User: The target is the DUF4149 domain-containing protein from Emiliania huxleyi.

Target sequence: MLAIILALPALVVHHNDIAPSNALKLRGGVALDTKTLNTINGLYHVGFGAALYADPNAFADSGASPIKYTADAEGPVGAFTSRAFGAMMLALSSAAYFDPESTGVLKAFAIAEALFTPILVKNIQDGEPAFKKKMWIFQSFVHIPLAALMLFKAFK

Starting minibinder: SSETSELLIRLAIEAASSGFSAFAESSRLREKAEDSDDDDREELKEAAEKASSGFYFFFFLFRALLLPALIIDILD

This is the structural model for those sequences.
């Protein structure tokens, strides 16, 4: 009575550990190890870092961006600040690329999130015209909890 | 599990790639607008702004994806 063909779906489900049936009473949750977190955060930093480095005006007046550039941001100092920020993000992401299993790199990402939290709060307080306050508040609902969880993972 | 981690990494790569494509399009349009006459310049600037919004949206989505995954991981 071996229904091997009928058993193949069960074997695939057990192998993947993601059965859509009731087998998910299993404790198979999401496992985010150091390598996974460094890879994901590295991709974020390389993406944003490259944009800020190559094109200081990439986010100017963008509808989705919480930043609305003013005349102060469009000058040579604004361009330098954007490129310098991008350069530091690229440098941090390179550490994750060269040493993706490093707990030191994970801690650096968590500290970066933590250090940007008061900057986000200040941007909300400053508001218009430089910052779209409502958009910045919406984005902070992701960034601030993420900073807390990253610190917990990195220093636990 | 390692399979779940691989899925999350693939999703992050796809989000980053989509964001990069939108960024590259925005940069190309801004560069083209600088070489264009007044009528074309304004049209190209609007297209670049839409591409920049796409870039930011994909990177925000990429960031937002990590948050629920961390919550689930820590609660386990």
């Amino acid at each position: 009575m071996l229904a091997i063909i009928l058993a193949l779906p069960a074997l695939v489900v057990h192998h993947n550990d993601i059965a859509p049936s009731n087998a998910l009473k299993l404790r198979g949750g999401v496992a985010l190890d150091t390598k996974t977190l460094n890879t994901i955060n590295g991709l974020y930093h390389v993406g944003f870092g490259a944009a800020l480095y190559a094109d200081p005006n990439a986010f100017a007046d963008s509808g989705a961006s919480p930043i609305k550039y003013t005349a102060d941001a469009e000058g040579p100092v604004g361009a330098f600040t954007s490129r310098a920020f991008g350069a530091m993000m690229l440098a941090l992401s390179s550490a994750a690329y060269f040493d993706p299993e490093s707990t030191g790199v994970l801690k650096a990402f968590a500290i970066a999130e933590a250090l940007f939290t008061p900057i986000l709060v200040k941007n909300i307080q400053d508001g218009e015209p430089a910052f779209k306050k409502k958009m910045w508040i919406f984005q902070s609902f992701v960034h601030i909890p993420l900073a807390a969880l990253m610190l917990f993972k990195a220093f636990k | 599990s390692s399979e779940t981690s691989e899925l999350l990494i693939r999703l992050a790569i796809e989000a980053a790639s989509s964001g990069f494509s939108a960024f590259a399009e925005s940069s190309r349009l801004r560069e083209k607008a600088e070489d264009s006459d007044d009528d074309d310049r304004e049209e190209l600037k609007e297209a670049a702004e839409k591409a920049s919004s796409g870039f930011y949206f994909f990177f925000f989505l990429f960031r937002a994806l990590l948050l629920p995954a961390l919550i689930i991981d820590i609660l386990d």

Advisor: All structures and binding effects here are computed predictions, not measurements.

User: How should the Tyr56Gln/Leu70Asn candidate rank against its parent, the starting design?

Advisor: Far below it in predicted binding. In the parent's second helix, Tyr56 lies against target Phe48, Phe59 and the Ala64–Pro66 loop and hydrogen-bonds to target Gln139, while Leu70 nestles among target residues including Leu32, Leu37 and Leu149. The candidate has no reliable pose. Polar replacements probably sacrifice hydrophobic packing, though their effects cannot be separated.

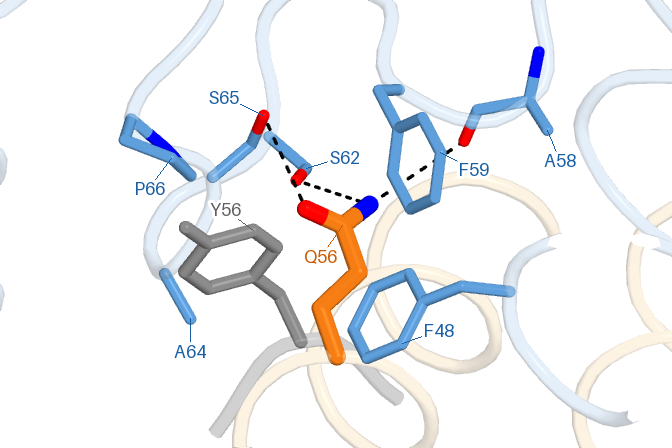
Tyr56Gln, with the old side chain gray, the new one orange, and target residues including Phe48, Phe59 and Pro66 blue. Here and below, any dashes link polar atoms that lie close in one sampled model; only those that persist from model to model count as bonds in the text.

User: Would you expect Ile71Arg to loosen the binder's hold?

Advisor: Yes, the predicted hold loosens. Ile71, near the end of the second helix, touches target Leu149. Arginine's placement is uncertain, but a charged group plausibly makes a poor partner for that leucine.

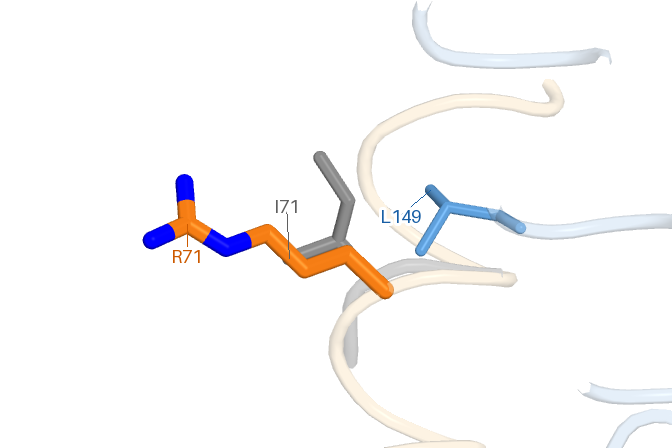
Ile71Arg beside target Leu149.

User: Tell me if Tyr56Asn/Arg63Leu compromises binding.

Advisor: Yes, predicted binding suffers. The parent's Arg63, midway along the second helix, forms a salt bridge with target Glu113, hydrogen-bonds to Asn41 and rests against Tyr44 and Leu146. Leucine cannot supply those polar interactions, and asparagine lacks Tyr56's ring. Either loss could matter; the new contacts are unresolved.

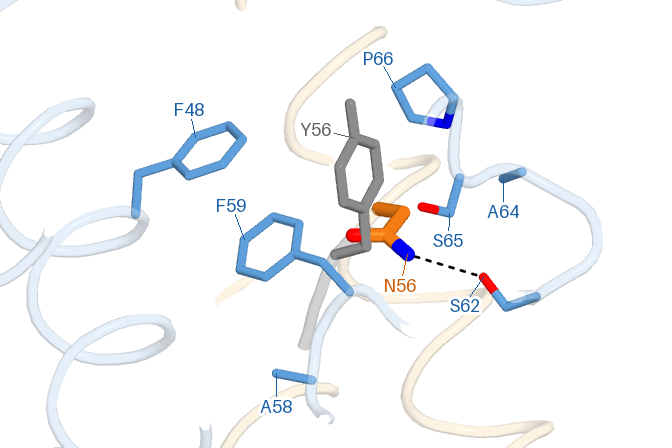
Tyr56Asn near target Phe48, Phe59 and Pro66.

User: In the model, does Tyr56Leu/Arg63Glu tighten or loosen the complex?

Advisor: It loosens the modelled complex, and no dependable arrangement emerges. Leucine remains hydrophobic but cannot reproduce tyrosine's hydrogen bond to target Gln139. Glutamate reverses the charge that pairs with target Glu113, which may add repulsion.

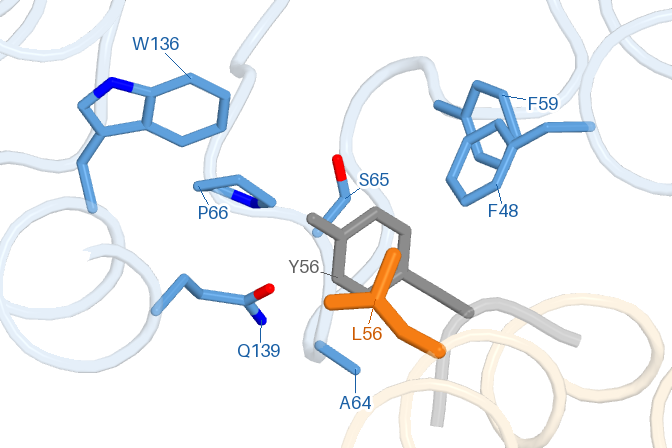
Tyr56Leu overlaid on the parent's pose, near target Phe48, Phe59 and Gln139.

User: Does Glu49Pro/Leu66Lys strengthen or weaken the complex?

Advisor: It is predicted to weaken it greatly. In the parent's second helix, Glu49 touches target Asp61, and Leu66 meets target Ile40 and Leu146. Proline could disturb the helix and lysine could put charge on a greasy patch, but there is no trustworthy structure to check either idea.

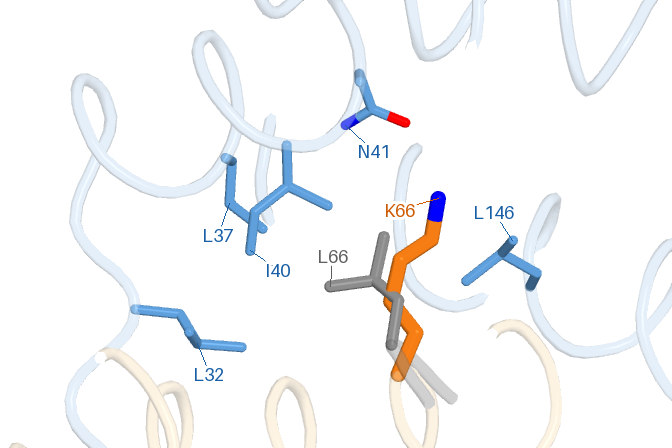
Leu66Lys overlaid on the parent's pose, near target Ile40 and Leu146.

User: Might the Arg63Lys candidate bind more poorly?

Advisor: No, predicted binding is similar. Lysine preserves the interactions with target Glu113, Asn41, Tyr44 and Leu146 and also reaches His143, with small packing shifts elsewhere. A long, positively charged side chain seems sufficient here. Without a gain, the mutation is not kept.

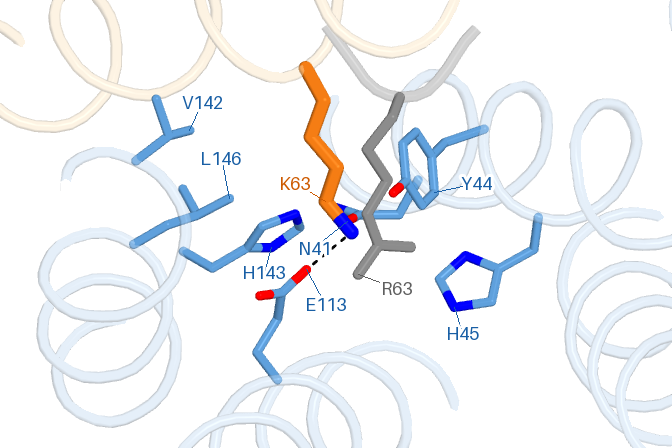
Arg63Lys among target Asn41, Tyr44, Glu113 and His143.

User: Where should Arg63Leu/Leu70Met rank against the parent?

Advisor: Far below it, by prediction. Leucine at 63 cannot form the salt bridge to target Glu113, and methionine may fit less well than Leu70 between target Leu32 and Leu149. With the binding geometry uncertain, neither mutation can take the blame alone.

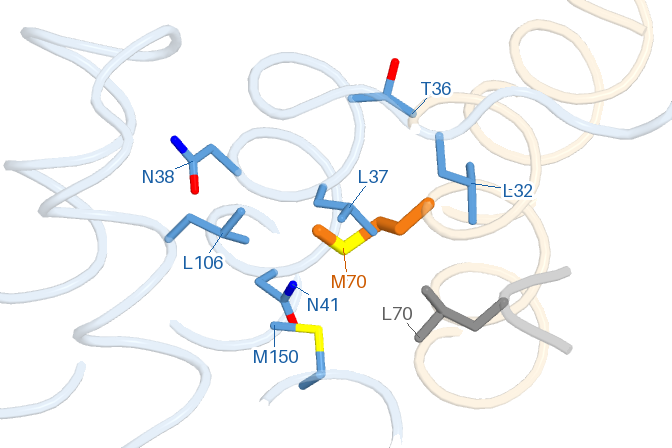
Leu70Met overlaid on the parent's pose, near target Leu32, Leu37 and Met150.

User: Would you expect Phe59Ser/Asp73Ala to loosen the hold?

Advisor: Yes, a looser hold is expected. Binder Phe59 covers target Tyr44, Gly47 and Phe48. Farther along the second helix, Asp73 pairs with target Lys153 and hydrogen-bonds to the Leu32 backbone. The candidate cannot be placed reliably, but its small replacements presumably surrender both the aromatic packing and the polar anchor.

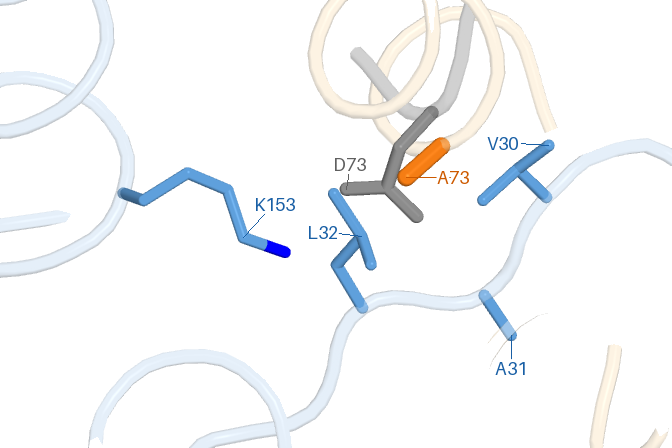
Asp73Ala overlaid on the parent's pose, near target Val30, Leu32 and Lys153.

User: Tell me whether Leu70Lys compromises binding.

Advisor: Yes, severely, according to the prediction. Leu70 sits among target Leu32, Leu37, Leu149, Met150 and Lys153. Where lysine would settle is unclear, but burying its charge in this mostly hydrophobic pocket, beside another lysine, is probably costly. This single mutation marks position 70 as sensitive in its own right.

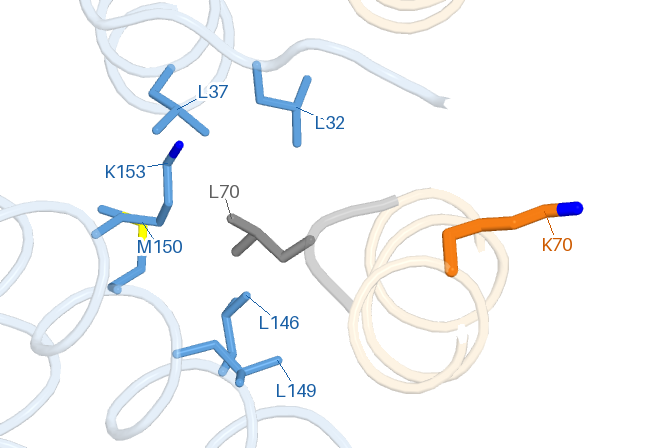
Leu70Lys overlaid on the parent's pose, among target Leu32, Leu149 and Lys153.

User: Does Arg30Phe/Phe55Ile tighten or loosen the modelled complex?

Advisor: It loosens it in the model. Arg30, in the parent's first helix, only grazes target Asp55, Asn57 and Ala58, whereas Phe55, in the second, leans on target Ala51 and Phe59. Isoleucine may lack the ring's reach, but the new contacts are unknown and Arg30Phe could also contribute.

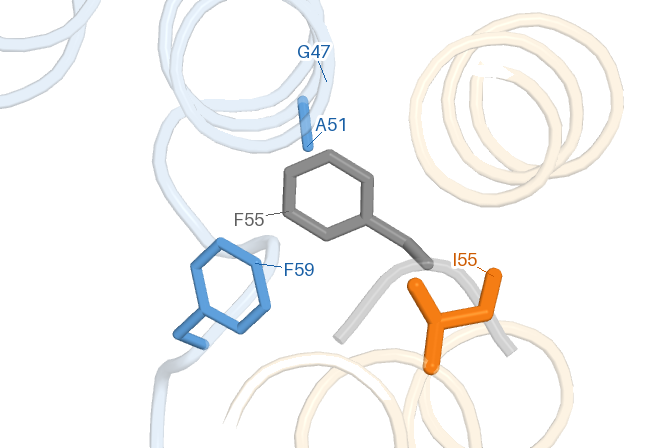
Phe55Ile near target Gly47, Ala51 and Phe59.

User: Might Ser52Asn be expected to bind more poorly?

Advisor: No, similar binding is expected. At this second-helix position, both serine and asparagine hydrogen-bond to the backbone of target Ala58. Asparagine adds a bond to target Ser62, which perhaps only repays the cost of shedding water.

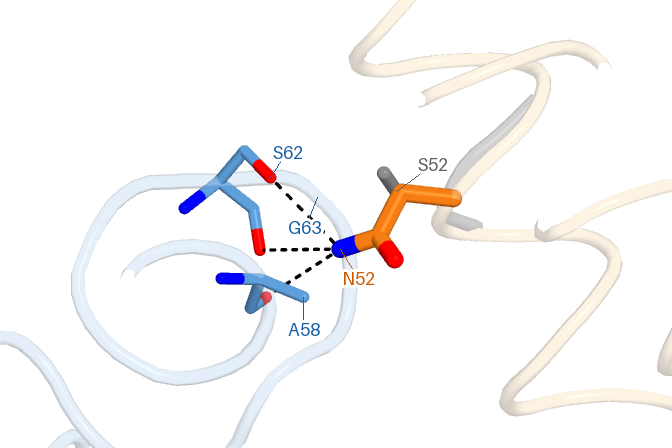
Ser52Asn near target Ala58 and Ser62, with the parent overlaid on the new pose.

User: How should Glu3Ser rank against the parent?

Advisor: Level with it in predicted binding. Neither residue makes a lasting target contact from the beginning of the first helix, which probably explains the indifference. The starting design is still the parent.

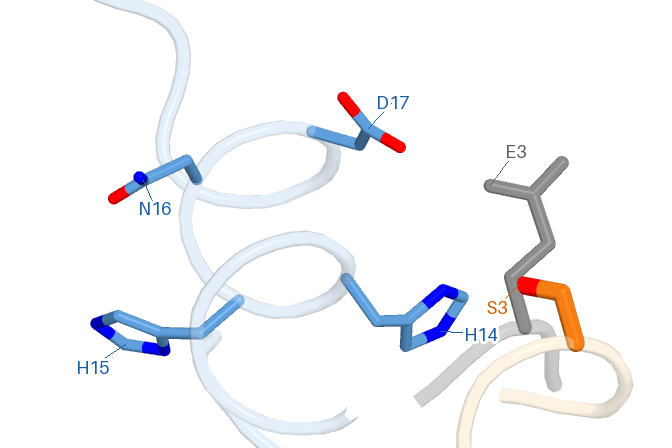
Glu3Ser with target His14, His15, Asn16 and Asp17.

User: Would you expect Asp38Gly/Ser53Asp to loosen the hold?

Advisor: No, the predicted hold tightens, and this candidate becomes the parent. Ser53, in the second helix, hydrogen-bonds to target Ser62 and the Ala64 backbone. Aspartate instead bonds to the backbone of both Gly63 and Ala64, and a carboxylate is well suited to a loop's backbone amides.

The binder's first helix also changes partners: Ile9 trades target Thr36 for Leu32 and Ile40, Arg10 gains target Pro20, and Thr4 and Ser5 lose contacts. Binder loop residue 38 has no steady target contact before or after, but glycine could act indirectly, so the credit belongs to the pair.

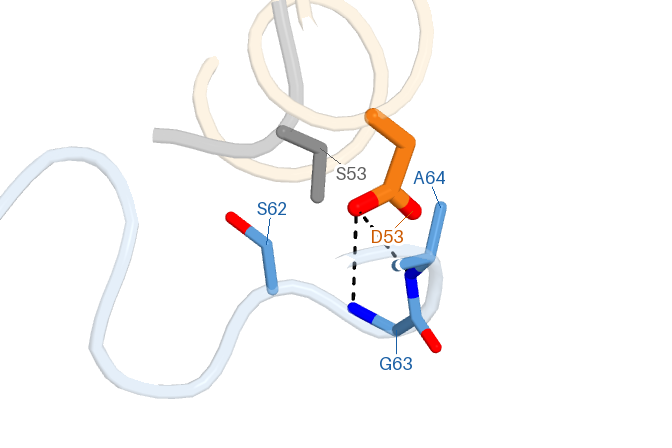
Ser53Asp beside target Ser62, Gly63 and Ala64.

User: Tell me if Ser52Phe compromises binding in this new parent.

Advisor: It doesn't; predicted binding strengthens, and the mutation is carried forward. Serine's hydrogen bond to the target Ala58 backbone gives way to a ring lying against Ala51, Ala58, Phe59 and Ser62. Burying that surface seems to outweigh the lost bond. Among other shifts, binder Phe20 gains target Leu43, binder Phe55 loses target Phe59, and binder Glu49 comes near the like-charged target Asp61.

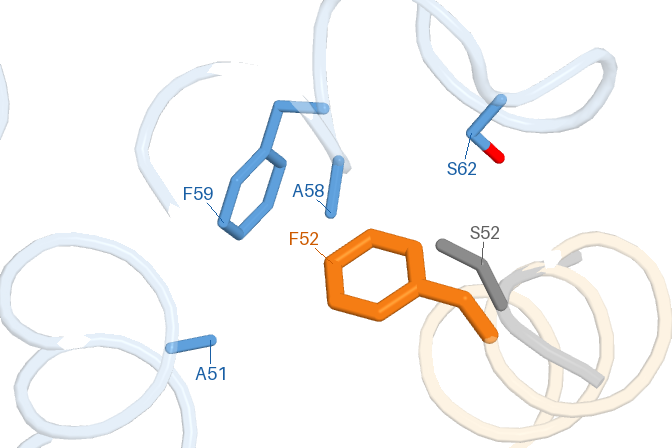
Ser52Phe among target Ala51, Ala58, Phe59 and Ser62.

User: In the model, does Phe59Met/Arg63Glu tighten or loosen the complex?

Advisor: It loosens the modelled complex. Methionine keeps phenylalanine's contacts with target Tyr44 and Phe48 but loses Gly47. Glutamate retains packing against target Tyr44 and Leu146, adds Val142 and hydrogen-bonds to His143. However, arginine's salt bridge to target Glu113 is replaced by neighbouring negative charges, a likely penalty.

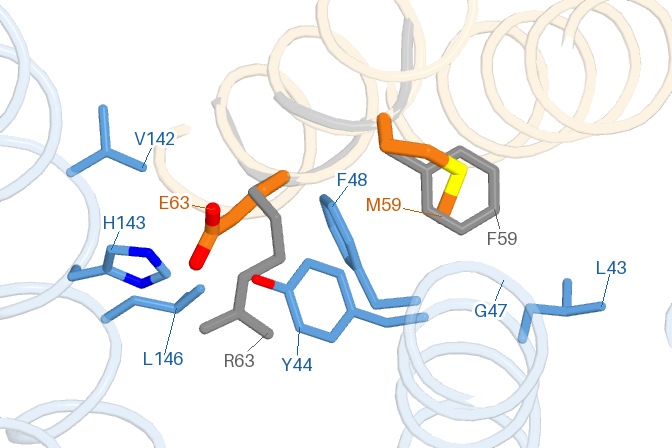
Phe59Met/Arg63Glu near target Tyr44, Phe48, His143 and Leu146.

User: Does Arg63Glu alone strengthen or weaken the complex?

Advisor: It weakens it sharply in the prediction. Glutamate again sits near target Glu113, and its bond to target His143 apparently cannot make up for turning attraction into repulsion. The drop is larger than with Phe59Met present, a difference the contacts do not explain.

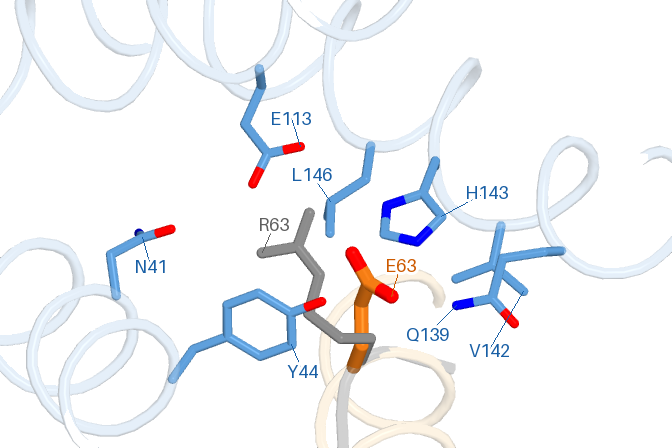
Arg63Glu among target Tyr44, Glu113 and His143.

User: Does Phe52Gln/Phe59Tyr make the complex stronger or weaker?

Advisor: Weaker, as computed. Glutamine restores the hydrogen bond to the target Ala58 backbone but gives up the ring's contacts with target Ala51, Phe59 and Ser62. Tyrosine keeps the packing against target Tyr44, Gly47 and Phe48 and bonds to the Leu43 backbone, while the binder's first-helix contacts rearrange. The added hydrogen bonds may not repay the lost packing, though tyrosine's own effect is not isolated.

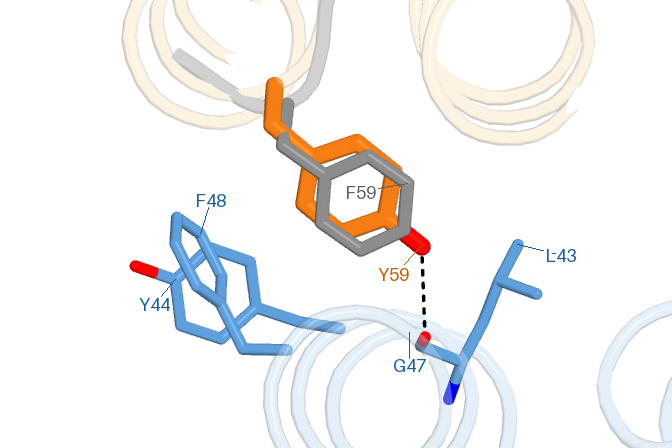
Phe59Tyr beside target Leu43, Tyr44, Gly47 and Phe48.

User: Might the Ser27Tyr/Leu66Ser candidate bind more poorly?

Advisor: No, predicted binding is about the same, so the parent stays. In the first helix, Ser27 only brushes target Ile5, whereas tyrosine rests against both Met1 and Ile5. Serine at 66 largely loses leucine's contact with target Ile40 and Leu146. A gain may cancel a loss, or both effects may be small.

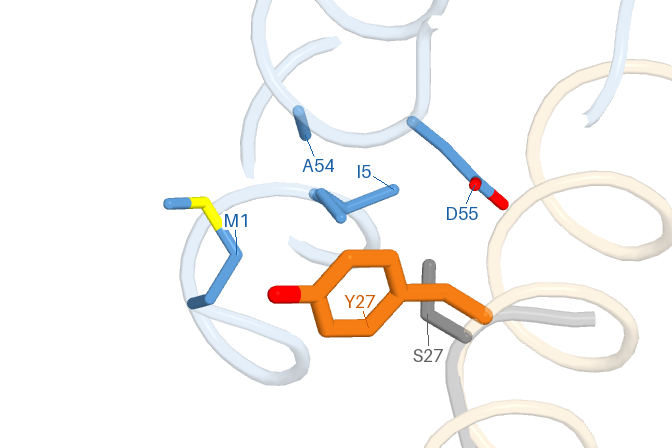
Ser27Tyr near target Met1 and Ile5.

User: Which design is best overall, and what does this target want from a binder?

Advisor: The best carries Asp38Gly/Ser52Phe/Ser53Asp. It is predicted to bind far better than the starting design, with a confidently modelled interface.

Final sequence: SSETSELLIRLAIEAASSGFSAFAESSRLREKAEDSDGDDREELKEAAEKAFDGFYFFFFLFRALLLPALIIDILD

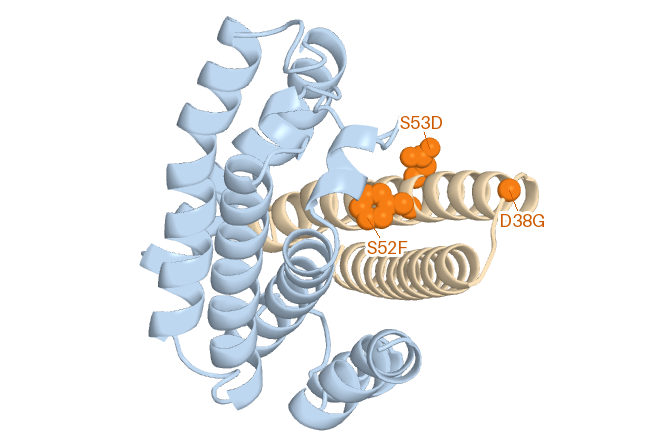
The final complex, with the target pale blue, the binder pale orange and the side chains that differ from the start as orange spheres.

The predictions favor a broad hydrophobic face on the binder's second helix, with aromatic rings at 52, 55, 56 and 59 and aliphatic side chains at 70 and 71. Single mutations support Phe52, Leu70 and Ile71; evidence for the others comes from pairs. Binder Phe20, Phe23, Phe60, Phe62, Leu67 and Ile74 also line the interface but are untested.

Charged residues appear most useful where the target offers a matching partner. Binder position 63 favors arginine or lysine facing target Glu113. Binder Asp53 engages the target's Ser62–Ala64 loop, and binder Asp73 meets target Lys153 and the Leu32 backbone, although neither aspartate is tested alone.

The predictions argue against negative charge at 63, positive charge at 70 or 71, and exchanging interface rings for smaller side chains. Proline at 49 together with lysine at 66 also fares badly. An extra hydrogen bond is no guarantee of improvement: at 52, the predicted gain comes with an aromatic ring that covers more of the target.